# Substitutions in a nanobody against Enterococcus FliJ

The target is the flagellar FliJ protein from Enterococcus.

Target sequence: MNDIDYDQKNYQFRMRIEQLQQDQLGIKKEQRQVEEQQDAFFYLQQKEQQAYEFVLNSCETEERAIYQDRGDESLHLAKKVQLELEEQQVELQKEYRSLLDQEESINAEQTSFWKQKEGESSGT

Starting nanobody, numbered sequentially along the chain: EVQLVESGGGVVQPGGSLRLSCVASRITSSLLIMAWYRQTPGNQRDWLATILIIGFAAYADSVKGRFTVSRDNAKNTVYLQMNSLRPEDTALYYCRDFVLQYWGQGTLVTVSS

Predicted complex (target, then binder):
């Protein structure tokens, strides 16, 4: 392998690693965005639950079943949203792990490339 | 089937305001848990705000104090009032129905002098 091919190969390794590191930063930004949304939704759900508790404590007996049913539906839907947001976090963590594994693989490939070049230069 | 339609986007100068609307195009939309997002080219969609059917709302830190989400349940409509707009607010804005998992097509907001 001549010096031009060697330099081009090193440039390719550097560009691949830089792209993966940018993608990793992007995933971290997405994780923070989803976490912010999770925290906000948890707050909203608590406020909604407090509102239903207030209504149940002050409503007439005839209306109690209706407000209980509405409160139960609200909790069910909130659980679905929480599960979806958790699923998004799981998928982002899987993608992050995949990018870390890809970077490790490129580093190993680069190390093997340099060891092979040293062997050739040493006259083996 | 059920579609969400965003409208109200346009071109505005820095410091200006816009109000976006999101309306369900079919009767079967619930609008129980609605959210606004935005997307710039080459980036993922960023969450901005969530509003519940009873009117409670929460915001991302990046827009808190400048954006206000509201709803008109009689019209099956959710609004995003955007004030003190900045060039970095330039994006395609989407609404989302969390219960039905629907997204709108988006409305473009451009903030430039």
């Amino acid at each position: 392998m001549n010096d031009i091919d060697y330099d081009q190969k090193n440039y390719q390794f550097r560009m691949r690693i830089e792209q993966l590191q940018q993608d990793q930063l992007g995933i971290k930004k997405e994780q923070r965005q989803v976490e912010e949304q999770q925290d906000a939704f948890f707050y909203l759900q608590q406020k909604e639950q407090q509102a239903y508790e207030f209504v149940l404590n002050s409503c007439e007996t005839e209306e109690r079943a209706i407000y209980q049913d509405r409160g139960d539906e609200s909790l069910h839907l909130a659980k679905k949203v929480q599960l979806e947001l958790e699923e998004q976090q799981v998928e982002l963590q899987k993608e992050y792990r995949s990018l870390l594994d890809q970077e490790e693989s490129i580093n190993a490939e680069q190390t093997s490339f340099w060891k092979q070049k040293e062997g050739e230069s040493s006259g083996t | 089937e059920v579609q969400l339609v965003e409208s109200g986007g346009g071109v505005v100068q820095p410091g200006g305001s816009l109000r976006l609307s999101c309306v369900a195009s079919r009767i079967t939309s619930s609008l129980l848990i609605m959210a606004w997002y935005r997307q710039t080219p080459g980036n993922q969609r960023d969450w901005l705000a969530t509003i519940l059917i009873i009117g409670f709302a929460a915001y991302a830190d990046s827009v808190k104090g400048r954006f206000t989400v509201s709803r008109d349940n009689a019209k099956n409509t959710v609004y995003l009032q955007m004030n003190s707009l900045r060039p970095e607010d330039t994006a395609l804005y989407y609404c989302r129905d969390f219960v039905l998992q629907y997204w709108g097509q988006g409305t473009l907001v451009t903030v430039s002098s």

All structures and binding effects described here are computed predictions, not measurements.

Round 1. In this model, p.Ile54Leu with p.Ala57Pro appears to leave the binder far worse at binding than the starting design, our first template. In the binder's CDR2, Ile54 rests against target Glu48 and Ala57 grazes target Leu44. The variant cannot be placed reliably on the target. Proline may distort the backbone, but the two effects cannot be separated here.

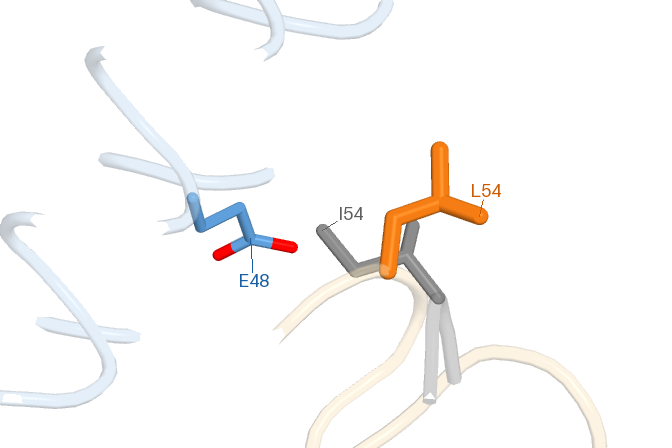
Binder p.Ile54Leu is overlaid on the template's pose, with the old side chain gray, the new one orange and target Glu48 blue. Here and below, any dashes link polar atoms that lie close in one sampled model; only those that persist from model to model count as bonds in the text.

Round 2. Relative to the template, p.Thr50Tyr with p.Tyr59Lys greatly weakens the predicted association. In CDR2, Thr50 lies against target Leu44 and Tyr59 skims target Glu36, whereas the variant has no dependable binding position. A bulky ring may not fit at position 50, though the lysine could also contribute.

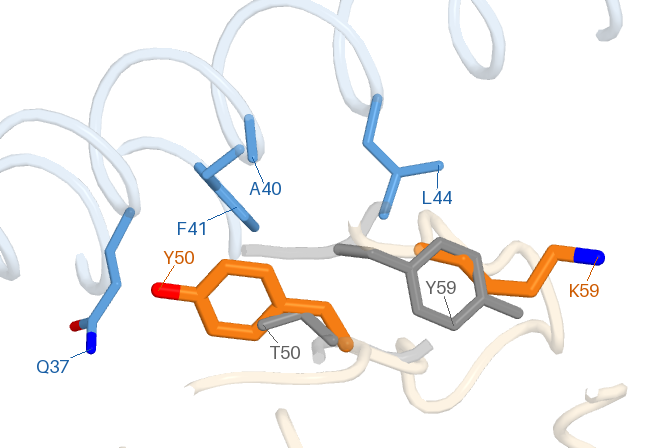
Binder p.Thr50Tyr and p.Tyr59Lys appear with target Gln37, Ala40, Phe41 and Leu44.

Round 3. Our model suggests that p.Phe56Tyr hinders recognition of the target. Phe56 in CDR2 covers target Lys47, Glu48 and Ala51, and tyrosine yields no convincing complex. Since only a hydroxyl is added, the patch may prefer a nonpolar partner: even lysine and glutamate offer hydrocarbon stems for packing.

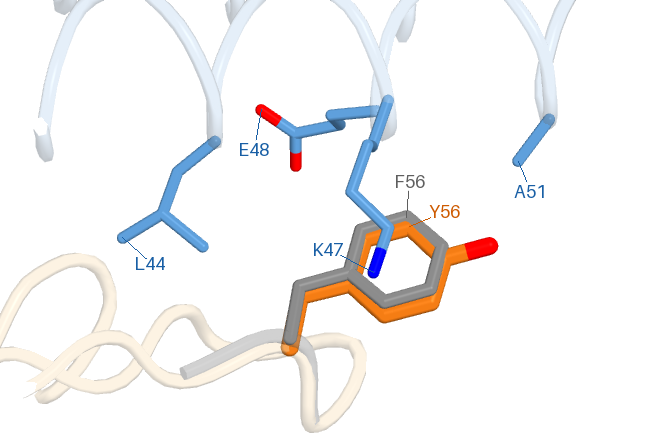
Binder p.Phe56Tyr appears with target Leu44, Lys47, Glu48 and Ala51.

Round 4. Once p.Phe56Glu is made, the binder is expected to grip far more loosely than the template. No reliable arrangement emerges. Glutamate removes the ring and would bring a negative charge near target Glu48, probably adding repulsion to lost packing.

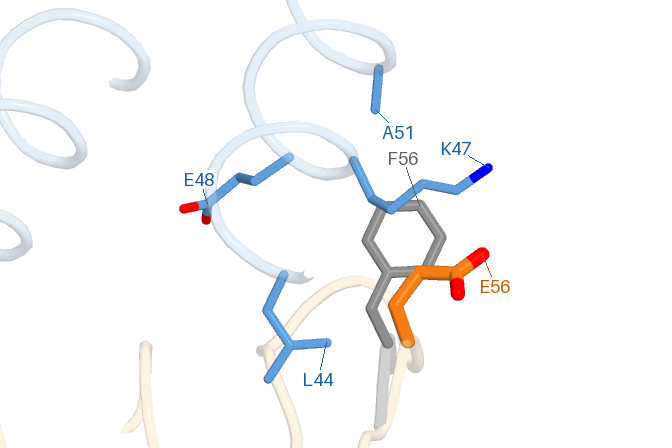
Binder p.Phe56Glu appears with target Leu44, Lys47, Glu48 and Ala51.

Round 5. In this model, p.Ile54Thr with p.Phe56Pro appears to make binding much worse. Both original side chains lean on target Glu48, and the variant finds no clear position. Shrinking two hydrophobic groups while constraining the backbone plausibly undermines CDR2.

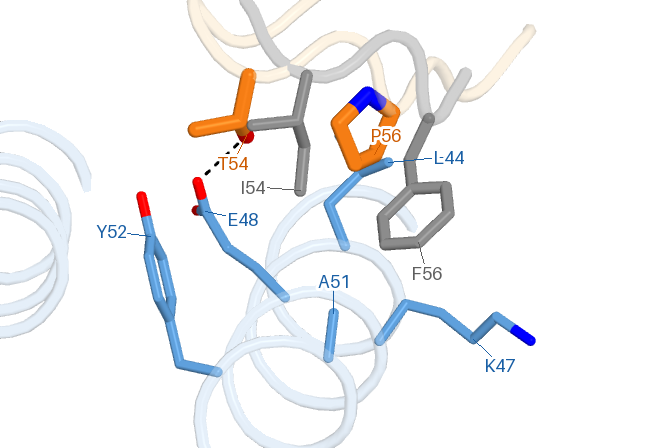
Binder p.Ile54Thr and p.Phe56Pro appear with target Leu44, Lys47, Glu48, Ala51 and Tyr52.

Round 6. Compared with the template, p.Ala57Leu sharply weakens the modelled association. Binder Ala57 only brushes target Leu44, yet leucine leaves the complex uncertain. A residue that contributes little contact may still need to be small.

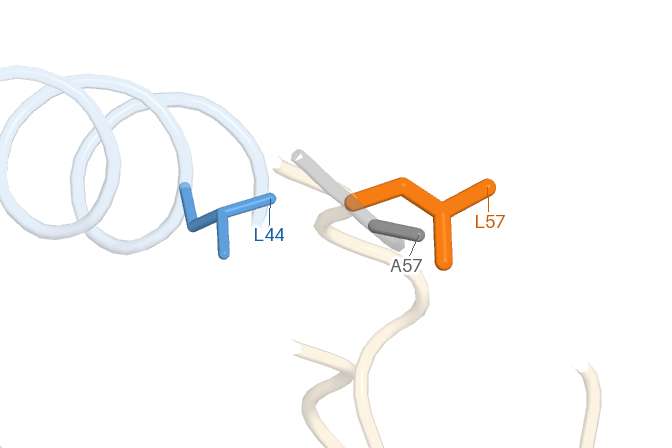
Binder p.Ala57Leu is overlaid on the template's pose beside target Leu44.

Round 7. Our model suggests that p.Leu32Met with p.Phe56Arg severely hinders recognition. Leu32 in CDR1 normally meets target Leu77, but the variant's contacts cannot be assigned. Arginine near target Lys47 could be unfavorable, although the methionine's share is unknown.

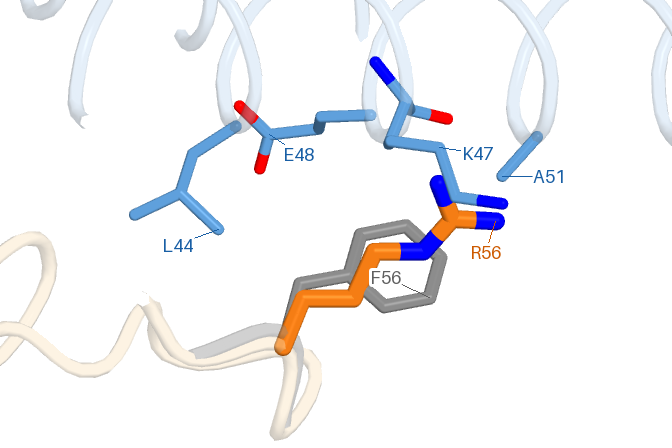
Binder p.Phe56Arg is overlaid on the template's pose beside target Leu44, Lys47, Glu48 and Ala51.

Round 8. With p.Phe56Pro and p.Phe98Tyr, the predicted grip is far looser than the template's. Phe98 in CDR3 sits against target Val81 and Glu84, and no trustworthy complex forms after the change. Losing the ring at binder position 56, adding a hydroxyl at 98, or both could be responsible.

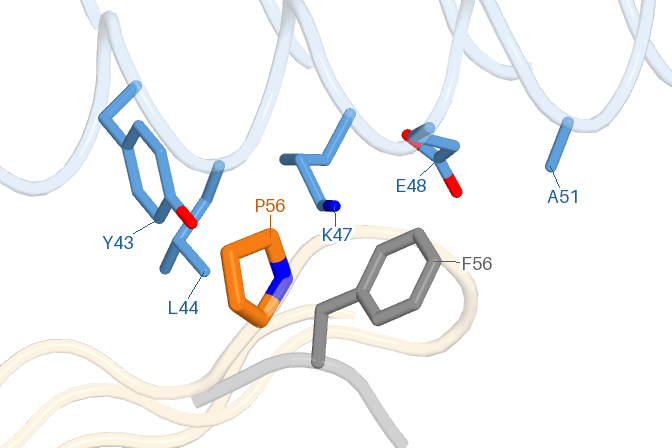
Binder p.Phe56Pro is overlaid on the template's pose beside target Tyr43, Leu44, Lys47, Glu48 and Ala51.

Round 9. In this model, p.Tyr59Phe leaves the binder about as good at binding as before. Either ring makes only glancing contact with target Glu36, so the hydroxyl seems dispensable. The starting design remains the template.

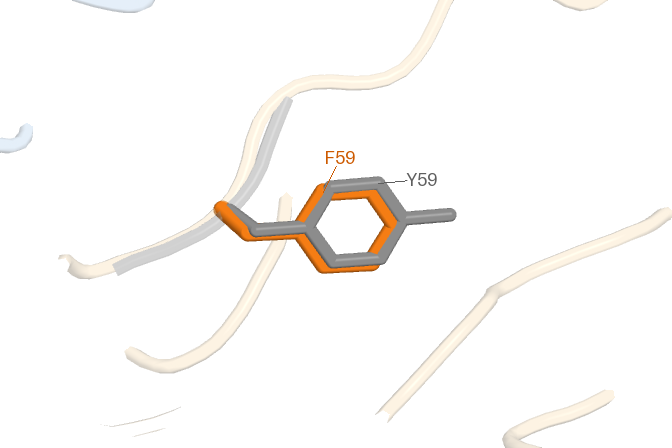
Binder p.Tyr59Phe appears with no target residue near enough to draw.

Round 10. Relative to the template, p.Ile54Leu with p.Gln101Thr greatly strengthens the predicted association. Binder Leu54 keeps the packing against target Glu48, adds a backbone hydrogen bond to it and reaches target Tyr52. In CDR3, Thr101 gives up the hydrogen bond from Gln101 to target Glu84 and has no lasting contact. Binder Leu32 also picks up target Glu73. Leucine branches farther from the backbone than isoleucine and may fit the target helix better, but neither substitution is tested alone. In hindsight, proline looks the likelier problem in round 1. This variant becomes the template.

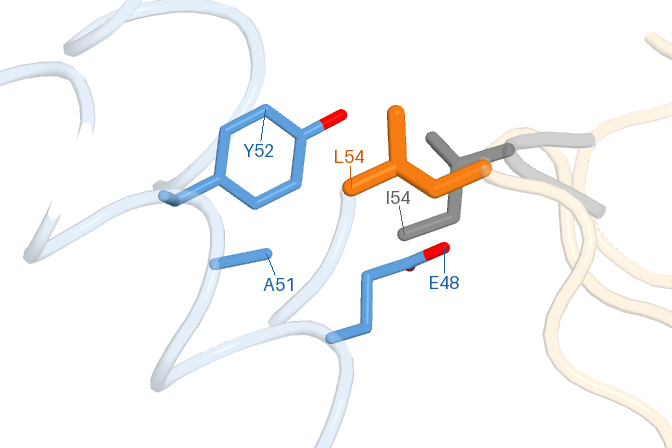
Binder p.Ile54Leu appears with target Glu48, Ala51 and Tyr52.

Round 11. Our model suggests that p.Ser30Asn has essentially no effect on recognition. Neither residue at this CDR1 position engages the target consistently, and the template stays unchanged.

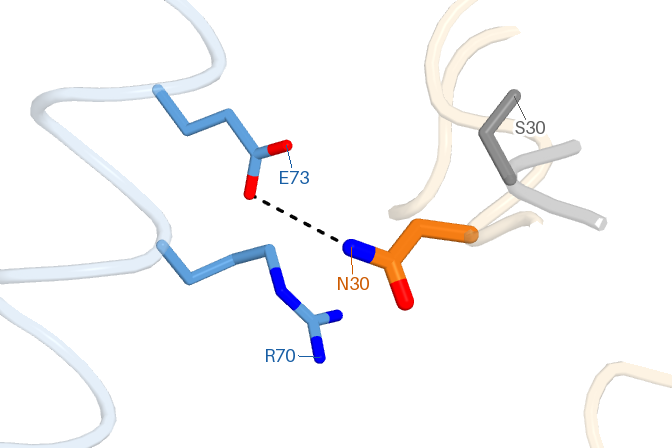
Binder p.Ser30Asn appears with target Arg70 and Glu73.

Round 12. Once p.Ser30Asn and p.Leu52Gly are made together, the binder is expected to grip more tightly than the template. Binder Asn30 still has no stable contact, and Gly52 retains little of the packing that Leu52 makes against target Leu44 and Glu48. However, binder Gly55 gains a backbone hydrogen bond to target Glu48, while binder Ile33 and Ile53 settle against target Val81 and Ser74, respectively. Binder Leu32 and Asp61 lose their packing against target Glu73 and Glu36. Given round 11, glycine is the likely cause, perhaps because it lets the CDR2 backbone approach the helix. Both substitutions enter the template.

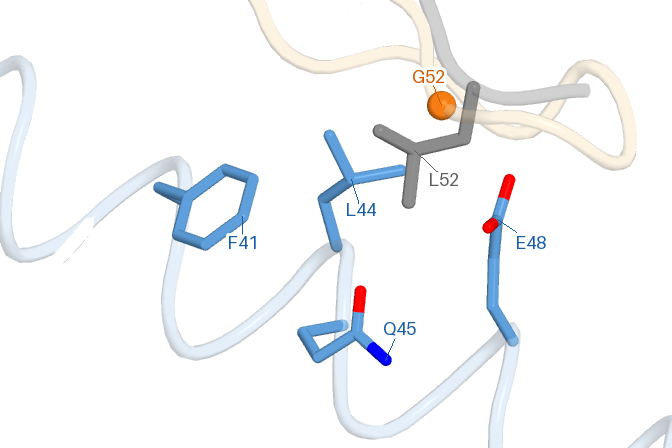
Binder p.Leu52Gly appears with target Phe41, Leu44, Gln45 and Glu48.

Round 13. In this model, p.Leu54Phe with p.Phe56Pro appears to leave the binder far worse at binding. The binder shifts, and its Phe54 keeps target Glu48 but trades target Tyr52 for Phe41, Leu44 and Gln45. Binder Pro56 makes a backbone hydrogen bond to target Arg70, abandoning the phenylalanine's patch and its backbone bond to target Glu48. Binder Gly55 loses its bond too, and binder Ile33 and Asp46 lose packing against target Val81 and Gln33. The new contacts apparently cannot repay these losses.

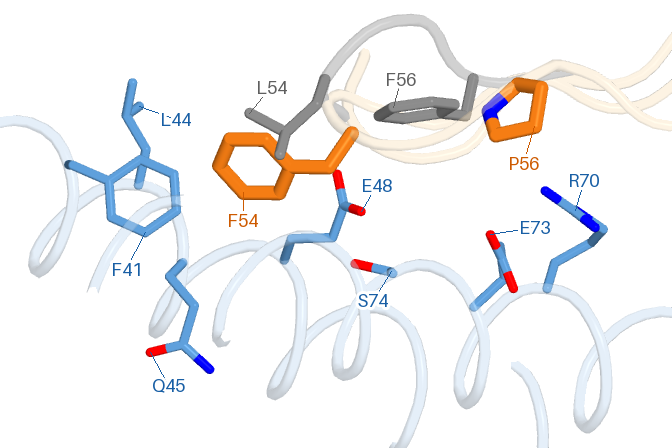
Binder p.Leu54Phe and p.Phe56Pro appear with the template overlaid on the new pose, beside target residues including Phe41, Leu44, Glu48 and Arg70.

Round 14. Relative to the template, p.Phe56Ile leaves the computed association about the same. Isoleucine loses target Ala51 but preserves the packing against target Lys47 and Glu48 and the backbone bond to Glu48. In this template, hydrophobic character seems to suffice without an aromatic ring. Phe56 is retained.

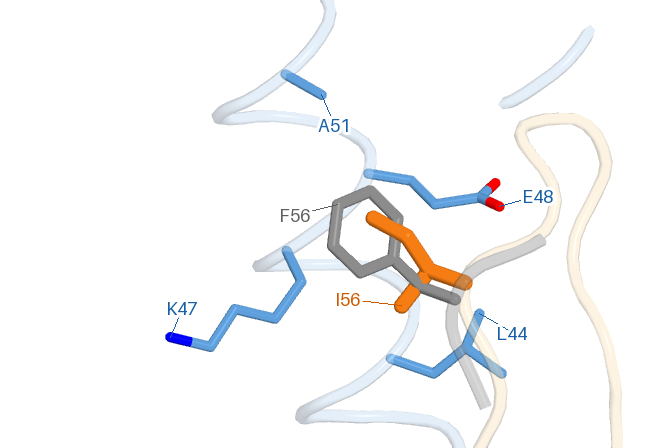
Binder p.Phe56Ile appears with target Leu44, Lys47, Glu48 and Ala51.

Round 15. Our model suggests that p.Gly52Val hinders recognition. Valine restores packing against target Leu44 and Glu48, and binder Gln44 gains a hydrogen bond to target Glu30. Yet binder Gly55 and Phe56 both lose their backbone bonds to target Glu48. Like the original leucine, valine may obstruct the loop's approach, and the template keeps glycine.

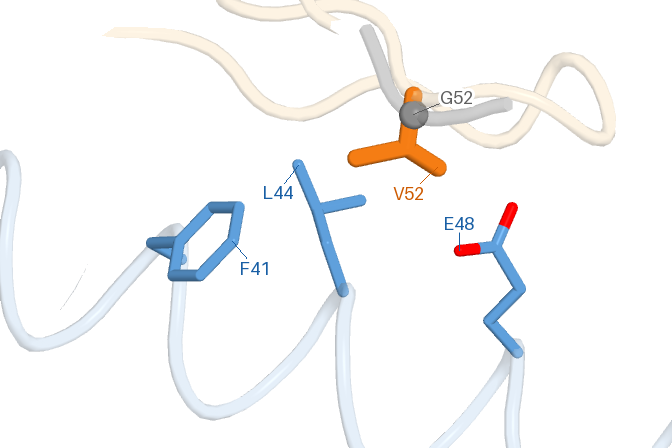
Binder p.Gly52Val appears with target Phe41, Leu44 and Glu48.

Round 16. Once p.Phe98Leu is made, the binder is predicted to grip more tightly than the template. Leucine keeps target Val81 but releases target Glu84, which now meets binder Thr101 and loses its salt bridge with binder Arg96. The smaller side chain may fit more comfortably, though the contacts do not clearly explain the gain. The substitution is kept.

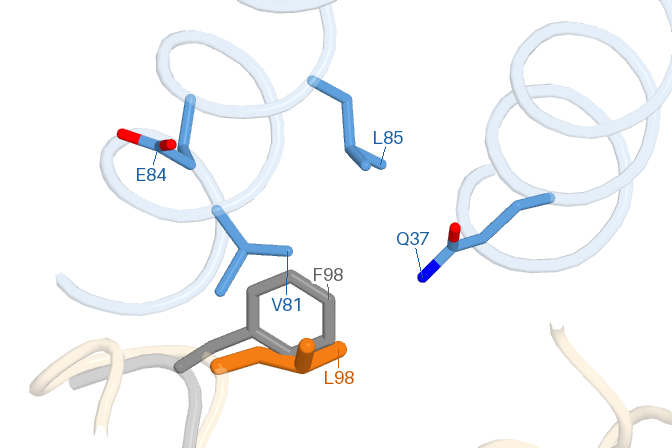
Binder p.Phe98Leu appears with target Gln37, Val81, Glu84 and Leu85.

The best design overall is that of round 16, carrying p.Ser30Asn, p.Leu52Gly, p.Ile54Leu, p.Phe98Leu and p.Gln101Thr. Its interface is modelled with confidence, and its predicted binding is far better than the starting design's.

Final sequence: EVQLVESGGGVVQPGGSLRLSCVASRITSNLLIMAWYRQTPGNQRDWLATIGILGFAAYADSVKGRFTVSRDNAKNTVYLQMNSLRPEDTALYYCRDLVLTYWGQGTLVTVSS

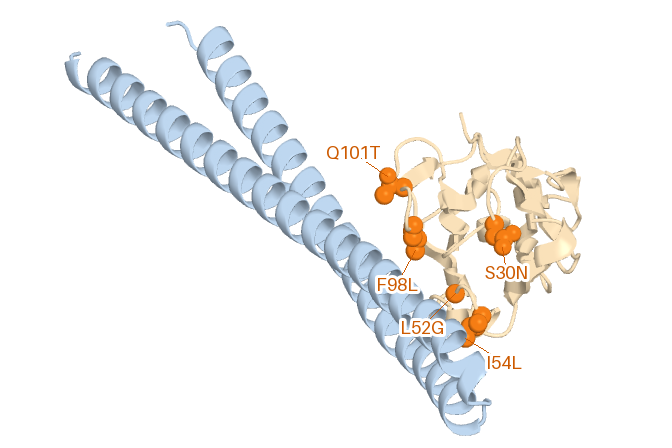
The final complex shows the target in pale blue and the binder in pale orange, with side chains that differ from the start as orange spheres.

For this target, the predictions favor a CDR2 whose backbone, at positions 53 to 56, hydrogen-bonds to target Glu48. They favor glycine at binder position 52, apparently to make room, and nonpolar phenylalanine or isoleucine at 56. Binder Leu54, against target Glu48 and Tyr52, is favored jointly with Thr101, which ends up against target Glu84. At binder position 98, leucine is preferred to phenylalanine beside target Val81.

The rest of the modelled interface relies on unchanged residues. Binder Ile33, Thr50, Ala58 and Val99 together cover the hydrophobic surface formed by target Ala40, Phe41, Leu44, Leu77 and Val81. Framework residues Tyr37, Gln44, Asp46, Trp47 and Asp61 meet the more polar stretch from target Glu30 to Gln37.

The predictions disfavor tyrosine or glutamate at binder position 56, leucine at 57 and valine at 52. Proline at 56 or 57, arginine at 56 and tyrosine at 50 also warrant caution, although each is tested only alongside another substitution.